User: What is the target, and what does its binding site look like?

Target sequence: MVKPIPIQLLIHSVQYEEFKGSGSFGDEWEASKALTNVRVEAPTTLQRTETREDKVAQAILFYDCALSNPKNIQFKENDKITFNNKTMYVKTVDPIYGFTLHHYELVLV

Starting binder sequence: GKEEEEAEEMFEWIKEALEQKSFSLAILLIRFADKKHKKGMYNFLMRVIKYAEKKGIKISEDLREAIQYKLAEIEKEQ

Model: The target is a putative minor capsid protein from Bacillus, or possibly one domain of it. The site combines its N-terminal stretch with neighboring strands and loops, placing the nonpolar Ile5, Pro6, Leu9 and Phe62 alongside Arg39, Glu41, His102, His103 and Glu105. The 78-residue minibinder meets it mainly through helices 1 and 2 and the loop between them. Every structure and binding outcome here comes from prediction rather than measurement.

User: What does Phe32→Ile do in the binder's helix 2?

Model: Predicted affinity falls. Phe32 lies against the target's Gln8 and Leu9, whereas isoleucine reaches only Leu9, and binder Leu28 loses its own contact with Leu9. The smaller, branched side chain probably covers this patch less well. The starting sequence remains the working design, the basis for each comparison until a variant improves on it.

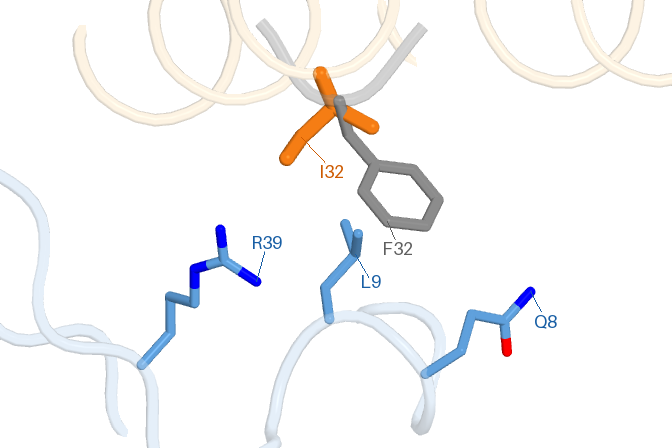
Phe32→Ile, with the old side chain gray, the new one orange, and target Gln8, Leu9 and Arg39 blue. These views use one predicted model apiece and draw its polar contacts as dashes; some don't hold up in repeat predictions, and the text doesn't count them.

User: And Phe32→Arg?

Model: The modelled interaction is about as strong as before, so Phe32 stays. Arginine rests against target Leu9 and Arg39 and forms a salt bridge with Glu41. Its long chain may replace some of the ring's packing, while repulsion from Arg39 may offset the bridge.

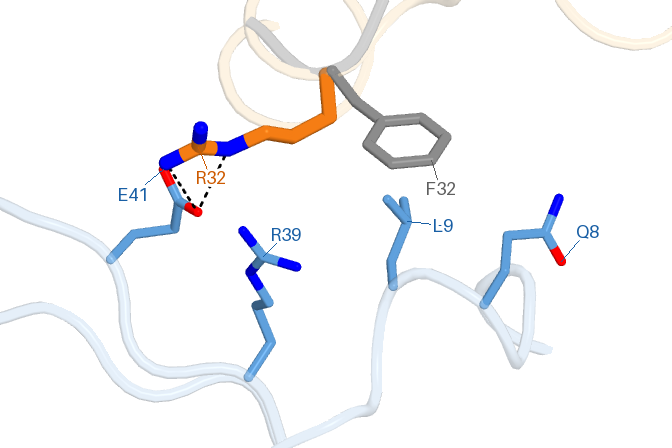
Phe32→Arg with target Gln8, Leu9, Arg39 and Glu41.

User: What about Arg31→Ala/Phe32→Ile?

Model: This pair is predicted to weaken binding greatly. Binder Arg31 forms a salt bridge with target Glu41 and a hydrogen bond to the Ala42 backbone, and alanine can make neither. That loss plausibly adds to the cost of Ile32, though the variant cannot be placed reliably on the target.

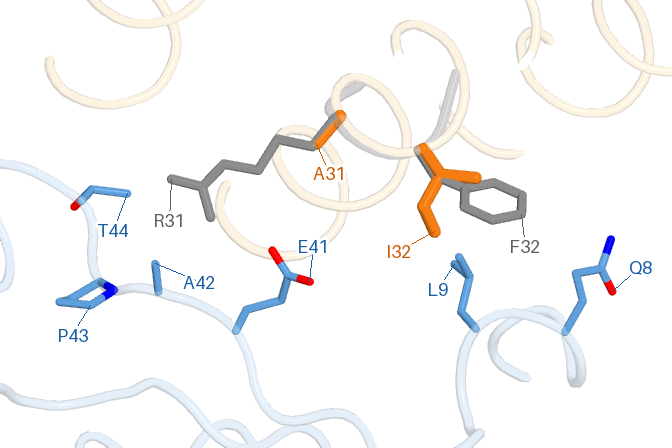
Arg31→Ala/Phe32→Ile laid onto the earlier pose, near target Gln8, Leu9, Glu41 and Ala42.

User: How does Leu29→Gln/Arg31→Trp fare, also in helix 2?

Model: Predicted affinity rises, and this becomes the working design. Gln29 only grazes target Pro6, where leucine was seated. Trp31 exchanges arginine's contacts for packing against target Thr45 and Gln47 and a hydrogen bond to the Thr45 backbone. The binder also shifts, and its Gln20 gains a hydrogen bond to target His102. Neither mutation can be credited separately.

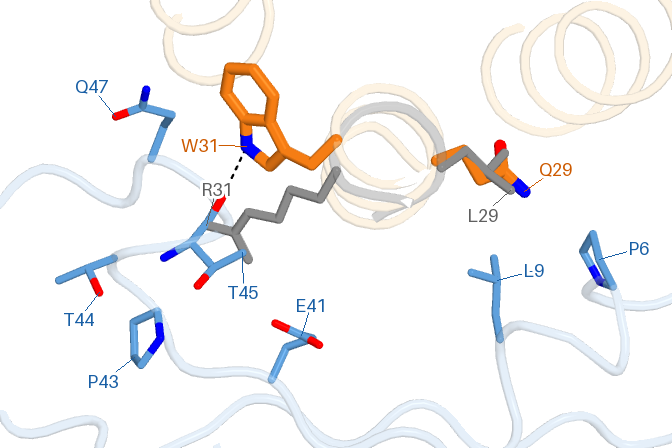
Leu29→Gln/Arg31→Trp with target Pro6, Leu9, Glu41, Thr45 and Gln47.

User: What happens with Phe23→Lys, near the start of helix 2?

Model: It is strongly disfavored by the calculation, and no dependable bound arrangement emerges. Phe23 has no consistent target contact, so lost contacts do not explain the result. The working design keeps phenylalanine.

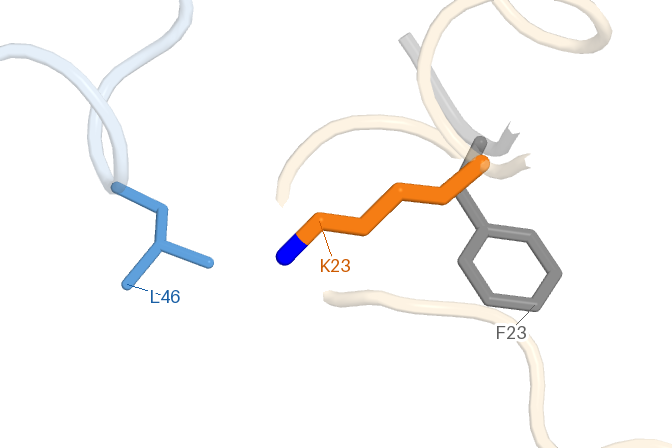
Phe23→Lys with target Leu46.

User: And Gln20→Leu, in helix 1?

Model: The modelled interaction gets stronger, so Leu20 is carried forward. Glutamine touches target Ile96 and hydrogen-bonds to His102. Leucine gives up that bond and sits against Val2 and His102, while binder Glu16 gains packing against target Lys3. A nonpolar side chain may suit this spot because it is cheaper to remove from water than an amide.

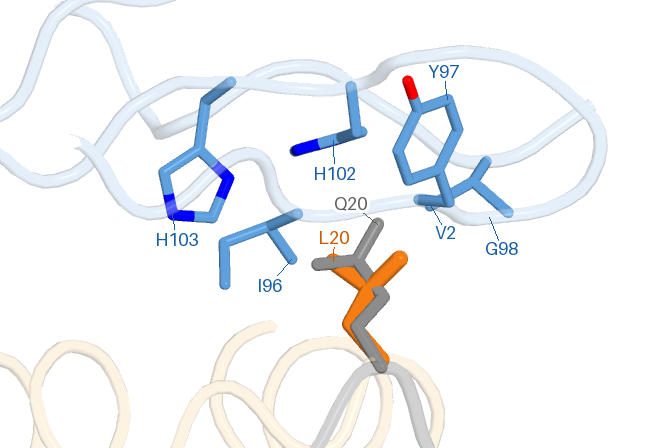
Gln20→Leu among target Val2, Ile96 and His102.

User: What does Glu61→Lys/Asp62→Ser do in helix 4?

Model: Predicted affinity hardly moves, and the pair is not kept. Position 61 has no lasting target contact with either charge. Serine loses the contact Asp62 makes with target Arg48, which appears dispensable in this combination.

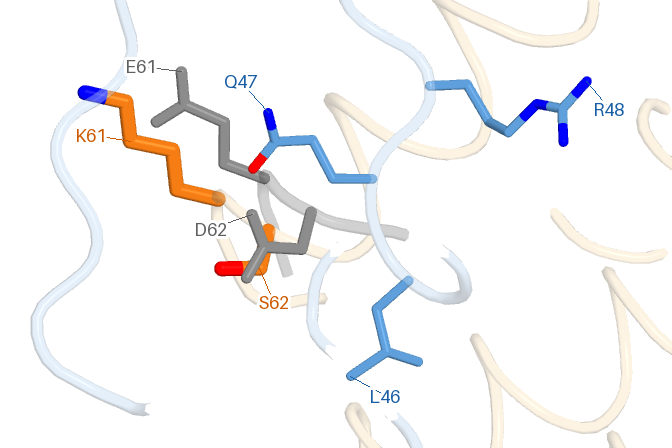
Glu61→Lys/Asp62→Ser with target Leu46, Gln47 and Arg48.

User: How about Glu16→Arg/Leu20→Glu, in helix 1?

Model: Predicted affinity falls sharply, with no trustworthy placement of the binder. In the working design, Glu16 hydrogen-bonds to the backbone of target Lys3, and Leu20 covers Val2 and His102. Arginine could be repelled by Lys3, and glutamate could be costly to bury, but their effects cannot be separated.

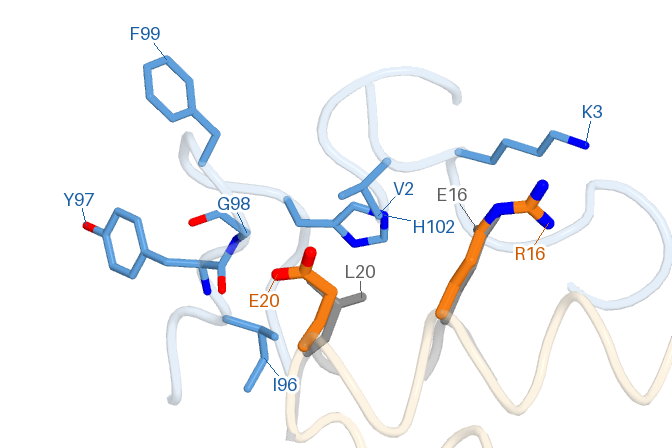
Glu16→Arg/Leu20→Glu laid onto the earlier pose, near target Val2, Lys3 and His102.

User: What about Asp62→Ala alone?

Model: The modelled interaction gets much weaker. The contact with target Arg48 disappears and the binder shifts, losing the hydrogen bonds from its Glu16 to the target's Lys3 backbone and from its Ser22 to target His103. The Ser62 variant loses Arg48 without penalty, so that contact is an unlikely explanation. A polar side chain may matter here indirectly, and Asp62 stays.

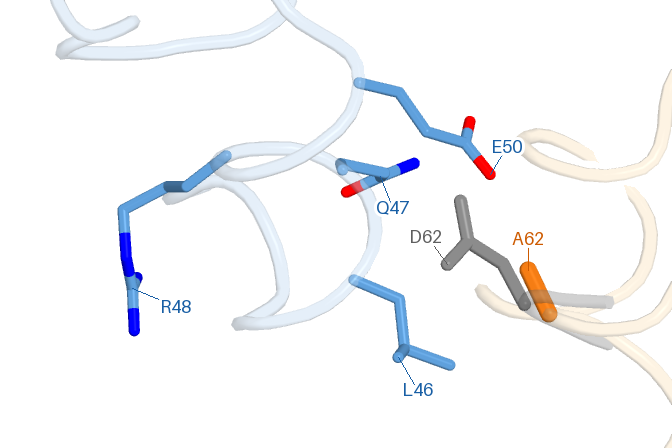
Asp62→Ala with target Leu46, Gln47, Arg48 and Glu50.

User: What comes of Phe23→Pro/Trp31→Ala?

Model: Binding is predicted to stay about the same, leaving the working design as it is. Position 23 still has no regular partner, Ala31 only brushes target Thr45 and Leu46, and binder Ser22 loses its bond to target His103. Neither aromatic ring seems essential. Proline often fits a helix's first turn, which may explain its tolerance here.

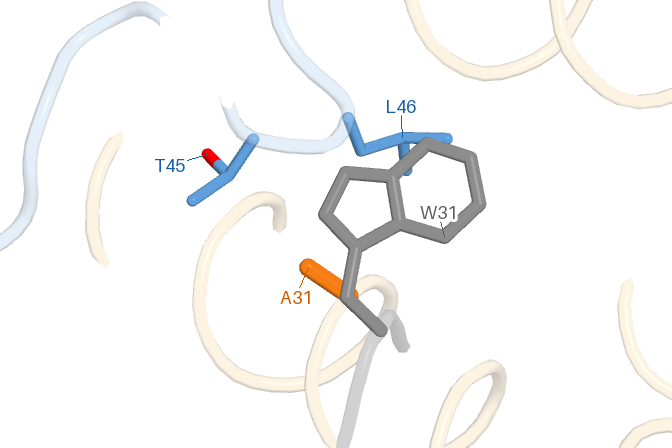
The Trp31→Ala mutation with target Thr45 and Leu46.

User: And Glu16→Gln/Trp31→Ala?

Model: This variant is favored by the calculation and becomes the working design. Gln16 keeps the packing and backbone hydrogen bond at target Lys3 and adds contact with Val2, which binder Leu20 gives up. Ala31 has no persistent target contact. Since Trp31→Ala also occurs in the preceding neutral pair, Gln16 is a plausible source of the gain, but no variant isolates it.

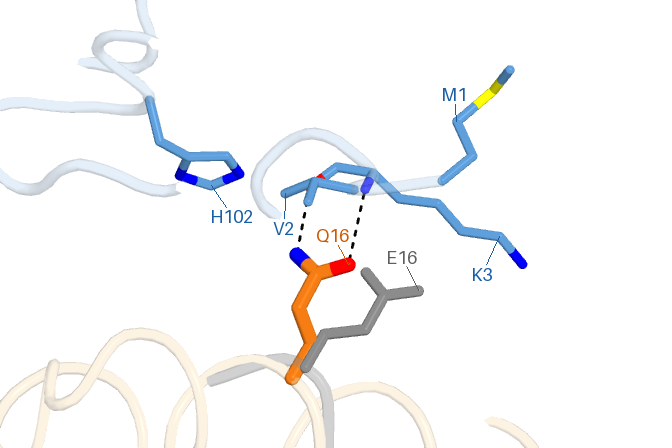
The Glu16→Gln mutation with target Met1, Val2, Lys3 and His102.

User: What does Phe23→Lys do on this background?

Model: Again it is predicted to weaken binding greatly. Lysine now forms a salt bridge with target Glu50, but binder Asp62 comes close to that same negative charge, and binder Ser22 loses its bond to target His103. A new salt bridge need not pay for the changes around it.

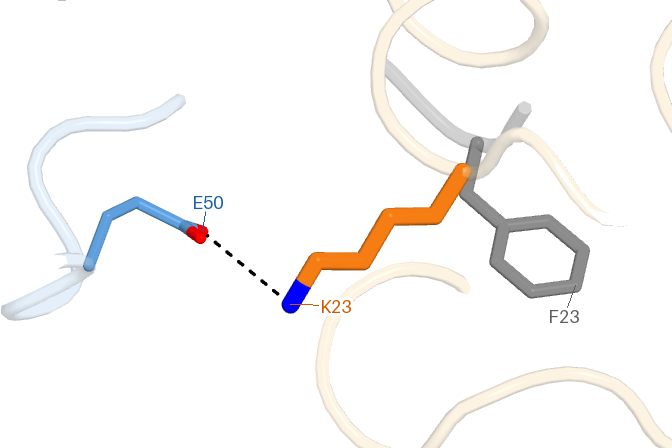
Phe23→Lys with target Glu50.

User: How does Leu25→Ile fare in helix 2?

Model: Predicted affinity falls steeply, so Leu25 stays. Both isomers contact target Ile5 and Phe62, and although binder Trp13 loses target Gln8, the contacts hardly explain so large an effect. Isoleucine branches next to the backbone, which may fit this helix or this surface less well.

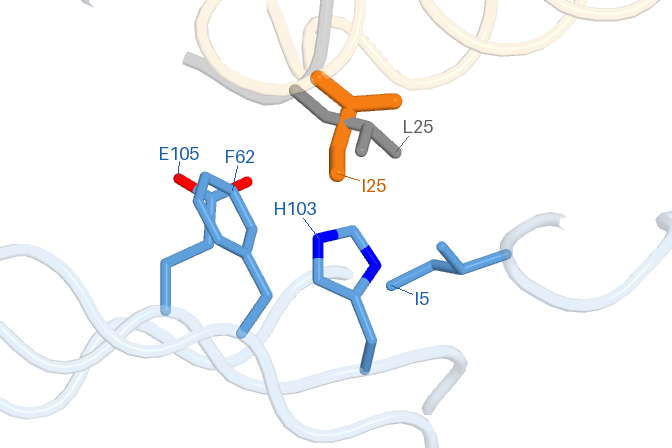
Leu25→Ile among target Ile5, Phe62, His103 and Glu105.

User: What about Lys21→Pro, in the loop between helices 1 and 2?

Model: The calculation strongly disfavors it and yields no reliable complex. Lys21 has no stable target contact, so the cause may lie in the backbone: proline could distort the loop that presents Ser22 to the target.

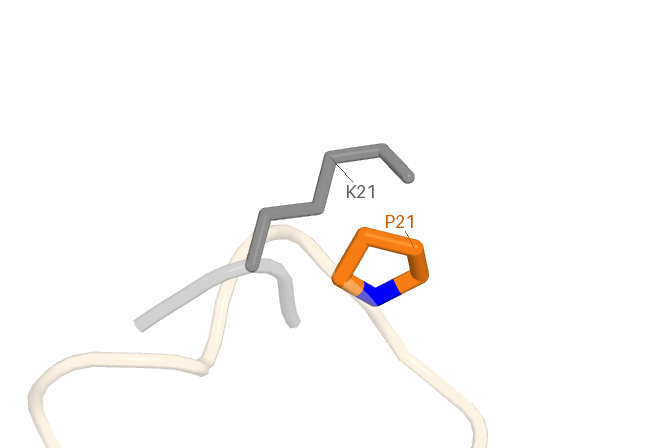
Lys21→Pro, with no target residue close enough to be drawn.

User: And Phe32→Gly?

Model: The modelled interaction gets far weaker. Phe32 leans on target Leu9, and glycine has no side chain to replace it. Glycine also tends to destabilize helices. Together with the isoleucine and arginine variants, this suggests that position 32 needs a large side chain with some reach.

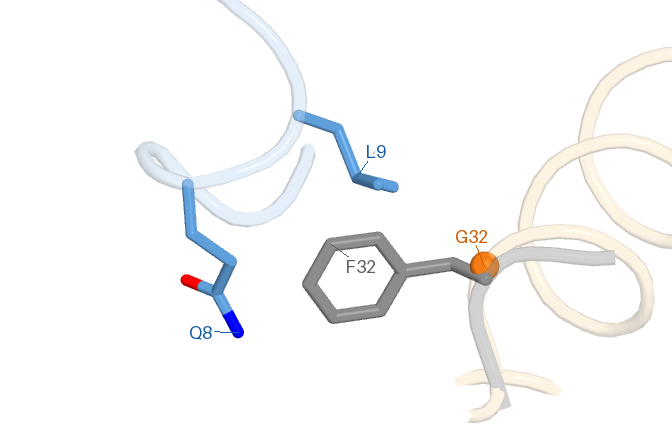
Phe32→Gly with target Gln8 and Leu9.

User: What happens with Phe23→Lys/Ser24→Gly?

Model: Predicted affinity falls a long way. Ser24 sits against target Phe62, which glycine only skims. Lys23 again pairs with target Glu50, while binder Ser22 loses its bond to target His103. Because Phe23→Lys is already very costly alone, the share due to glycine is unknown.

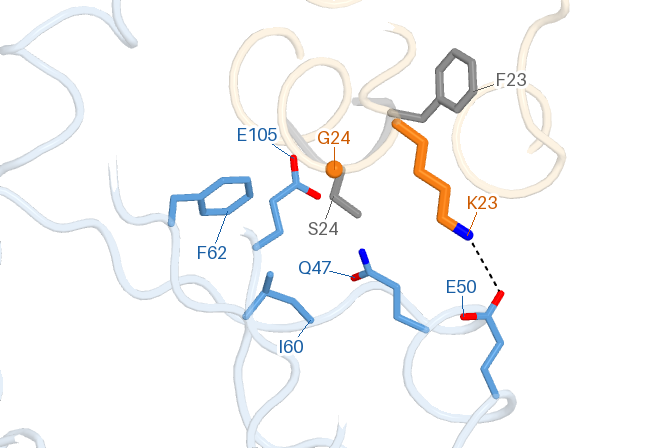
Phe23→Lys/Ser24→Gly with target Gln47, Glu50, Phe62 and Glu105.

User: How about Leu20→Met?

Model: Predicted affinity is essentially unchanged, and Leu20 remains. Leucine now contacts only target His102, whereas methionine also reaches Ile96, Tyr97 and Gly98, and binder Asp62 gains a salt bridge with target Lys55. The cost of ordering a more flexible side chain may cancel the broader contact.

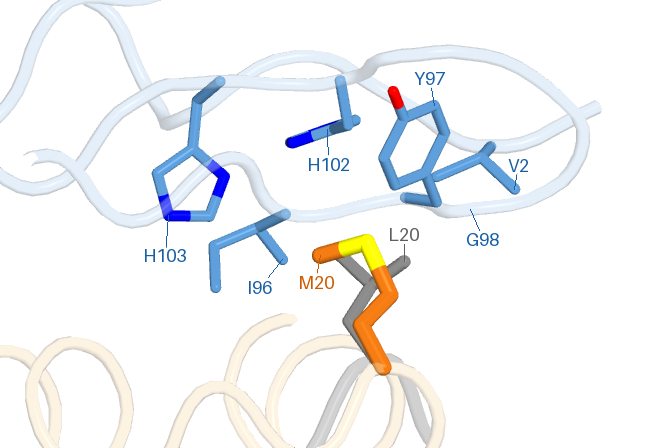
Leu20→Met among target Ile96, Tyr97, Gly98 and His102.

User: What does Lys21→Pro/Phe23→Lys do?

Model: It is predicted to weaken binding severely, as each mutation does alone. The binder shifts so that Pro21 meets target Ile96 and Lys23 just reaches Glu105. Binder Met10 gains contacts with target Pro6 and Leu9, but Trp13, Gln16 and Ser22 lose interactions with target Gln8, Lys3 and His103, respectively. The new contacts apparently do not compensate.

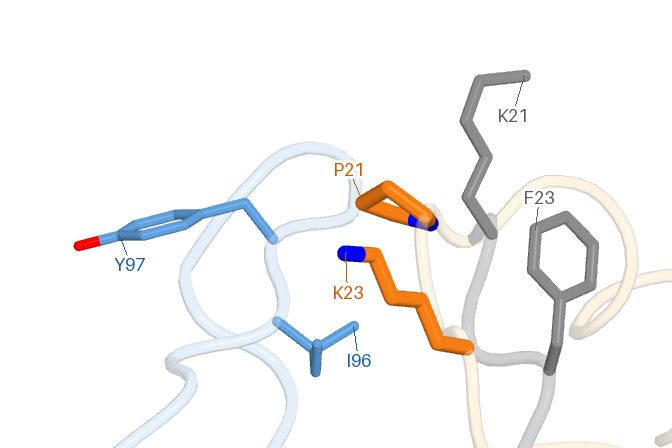
Lys21→Pro/Phe23→Lys with target Ile96 and Tyr97.

User: Which design comes out best overall?

Model: The working design carrying Glu16→Gln/Gln20→Leu/Leu29→Gln/Arg31→Ala relative to the start. Its predicted affinity is far higher than the starting binder's, and its interface is modelled with confidence.

Final sequence: GKEEEEAEEMFEWIKQALELKSFSLAILQIAFADKKHKKGMYNFLMRVIKYAEKKGIKISEDLREAIQYKLAEIEKEQ

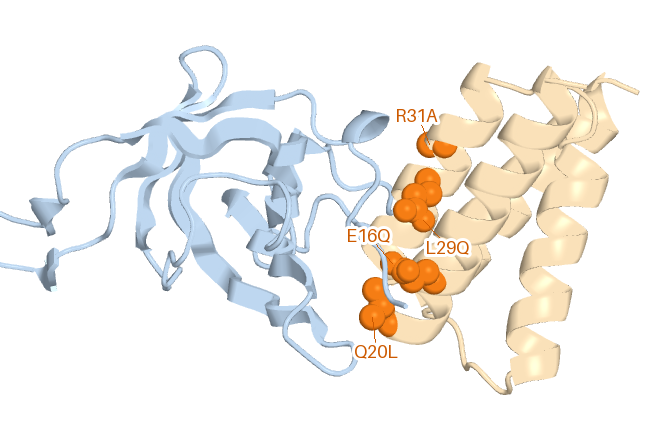
The whole final complex, with the target pale blue, the binder pale orange, and side chains that differ from the start as orange spheres.

User: So what does this target want from a binder?

Model: The predictions favor nonpolar coverage of the target's N-terminal stretch and Phe62. Binder Trp13 lies on Pro6 and Gln8, Leu25 on Ile5 and Phe62, Leu28 across Leu9, Arg39, Glu41 and Phe62, and Phe32 on Leu9. Position 25 prefers leucine to isoleucine, and position 32 a large side chain such as phenylalanine or arginine. Trp13 and Leu28 are never varied, and Ser24, beside target Phe62, never alone, so their roles rest on contacts.

In helix 1, the calculation favors leucine or methionine at position 20 against target His102, and a design whose Gln16 hydrogen-bonds to the target's Lys3 backbone. In the loop, Ser22 bonds to target His103 and Glu105. The His103 bond vanishes in several strongly disfavored variants, though also in a neutral one. Position 31 can be small in the later designs, which carry Gln29.

The predictions argue against proline at 21, lysine at 23, isoleucine at 25, isoleucine or glycine at 32, alanine at 62, and arginine at 16 combined with glutamate at 20. Binder positions 21, 23 and 62 lie outside the final interface, so even residues without a steady target partner need care.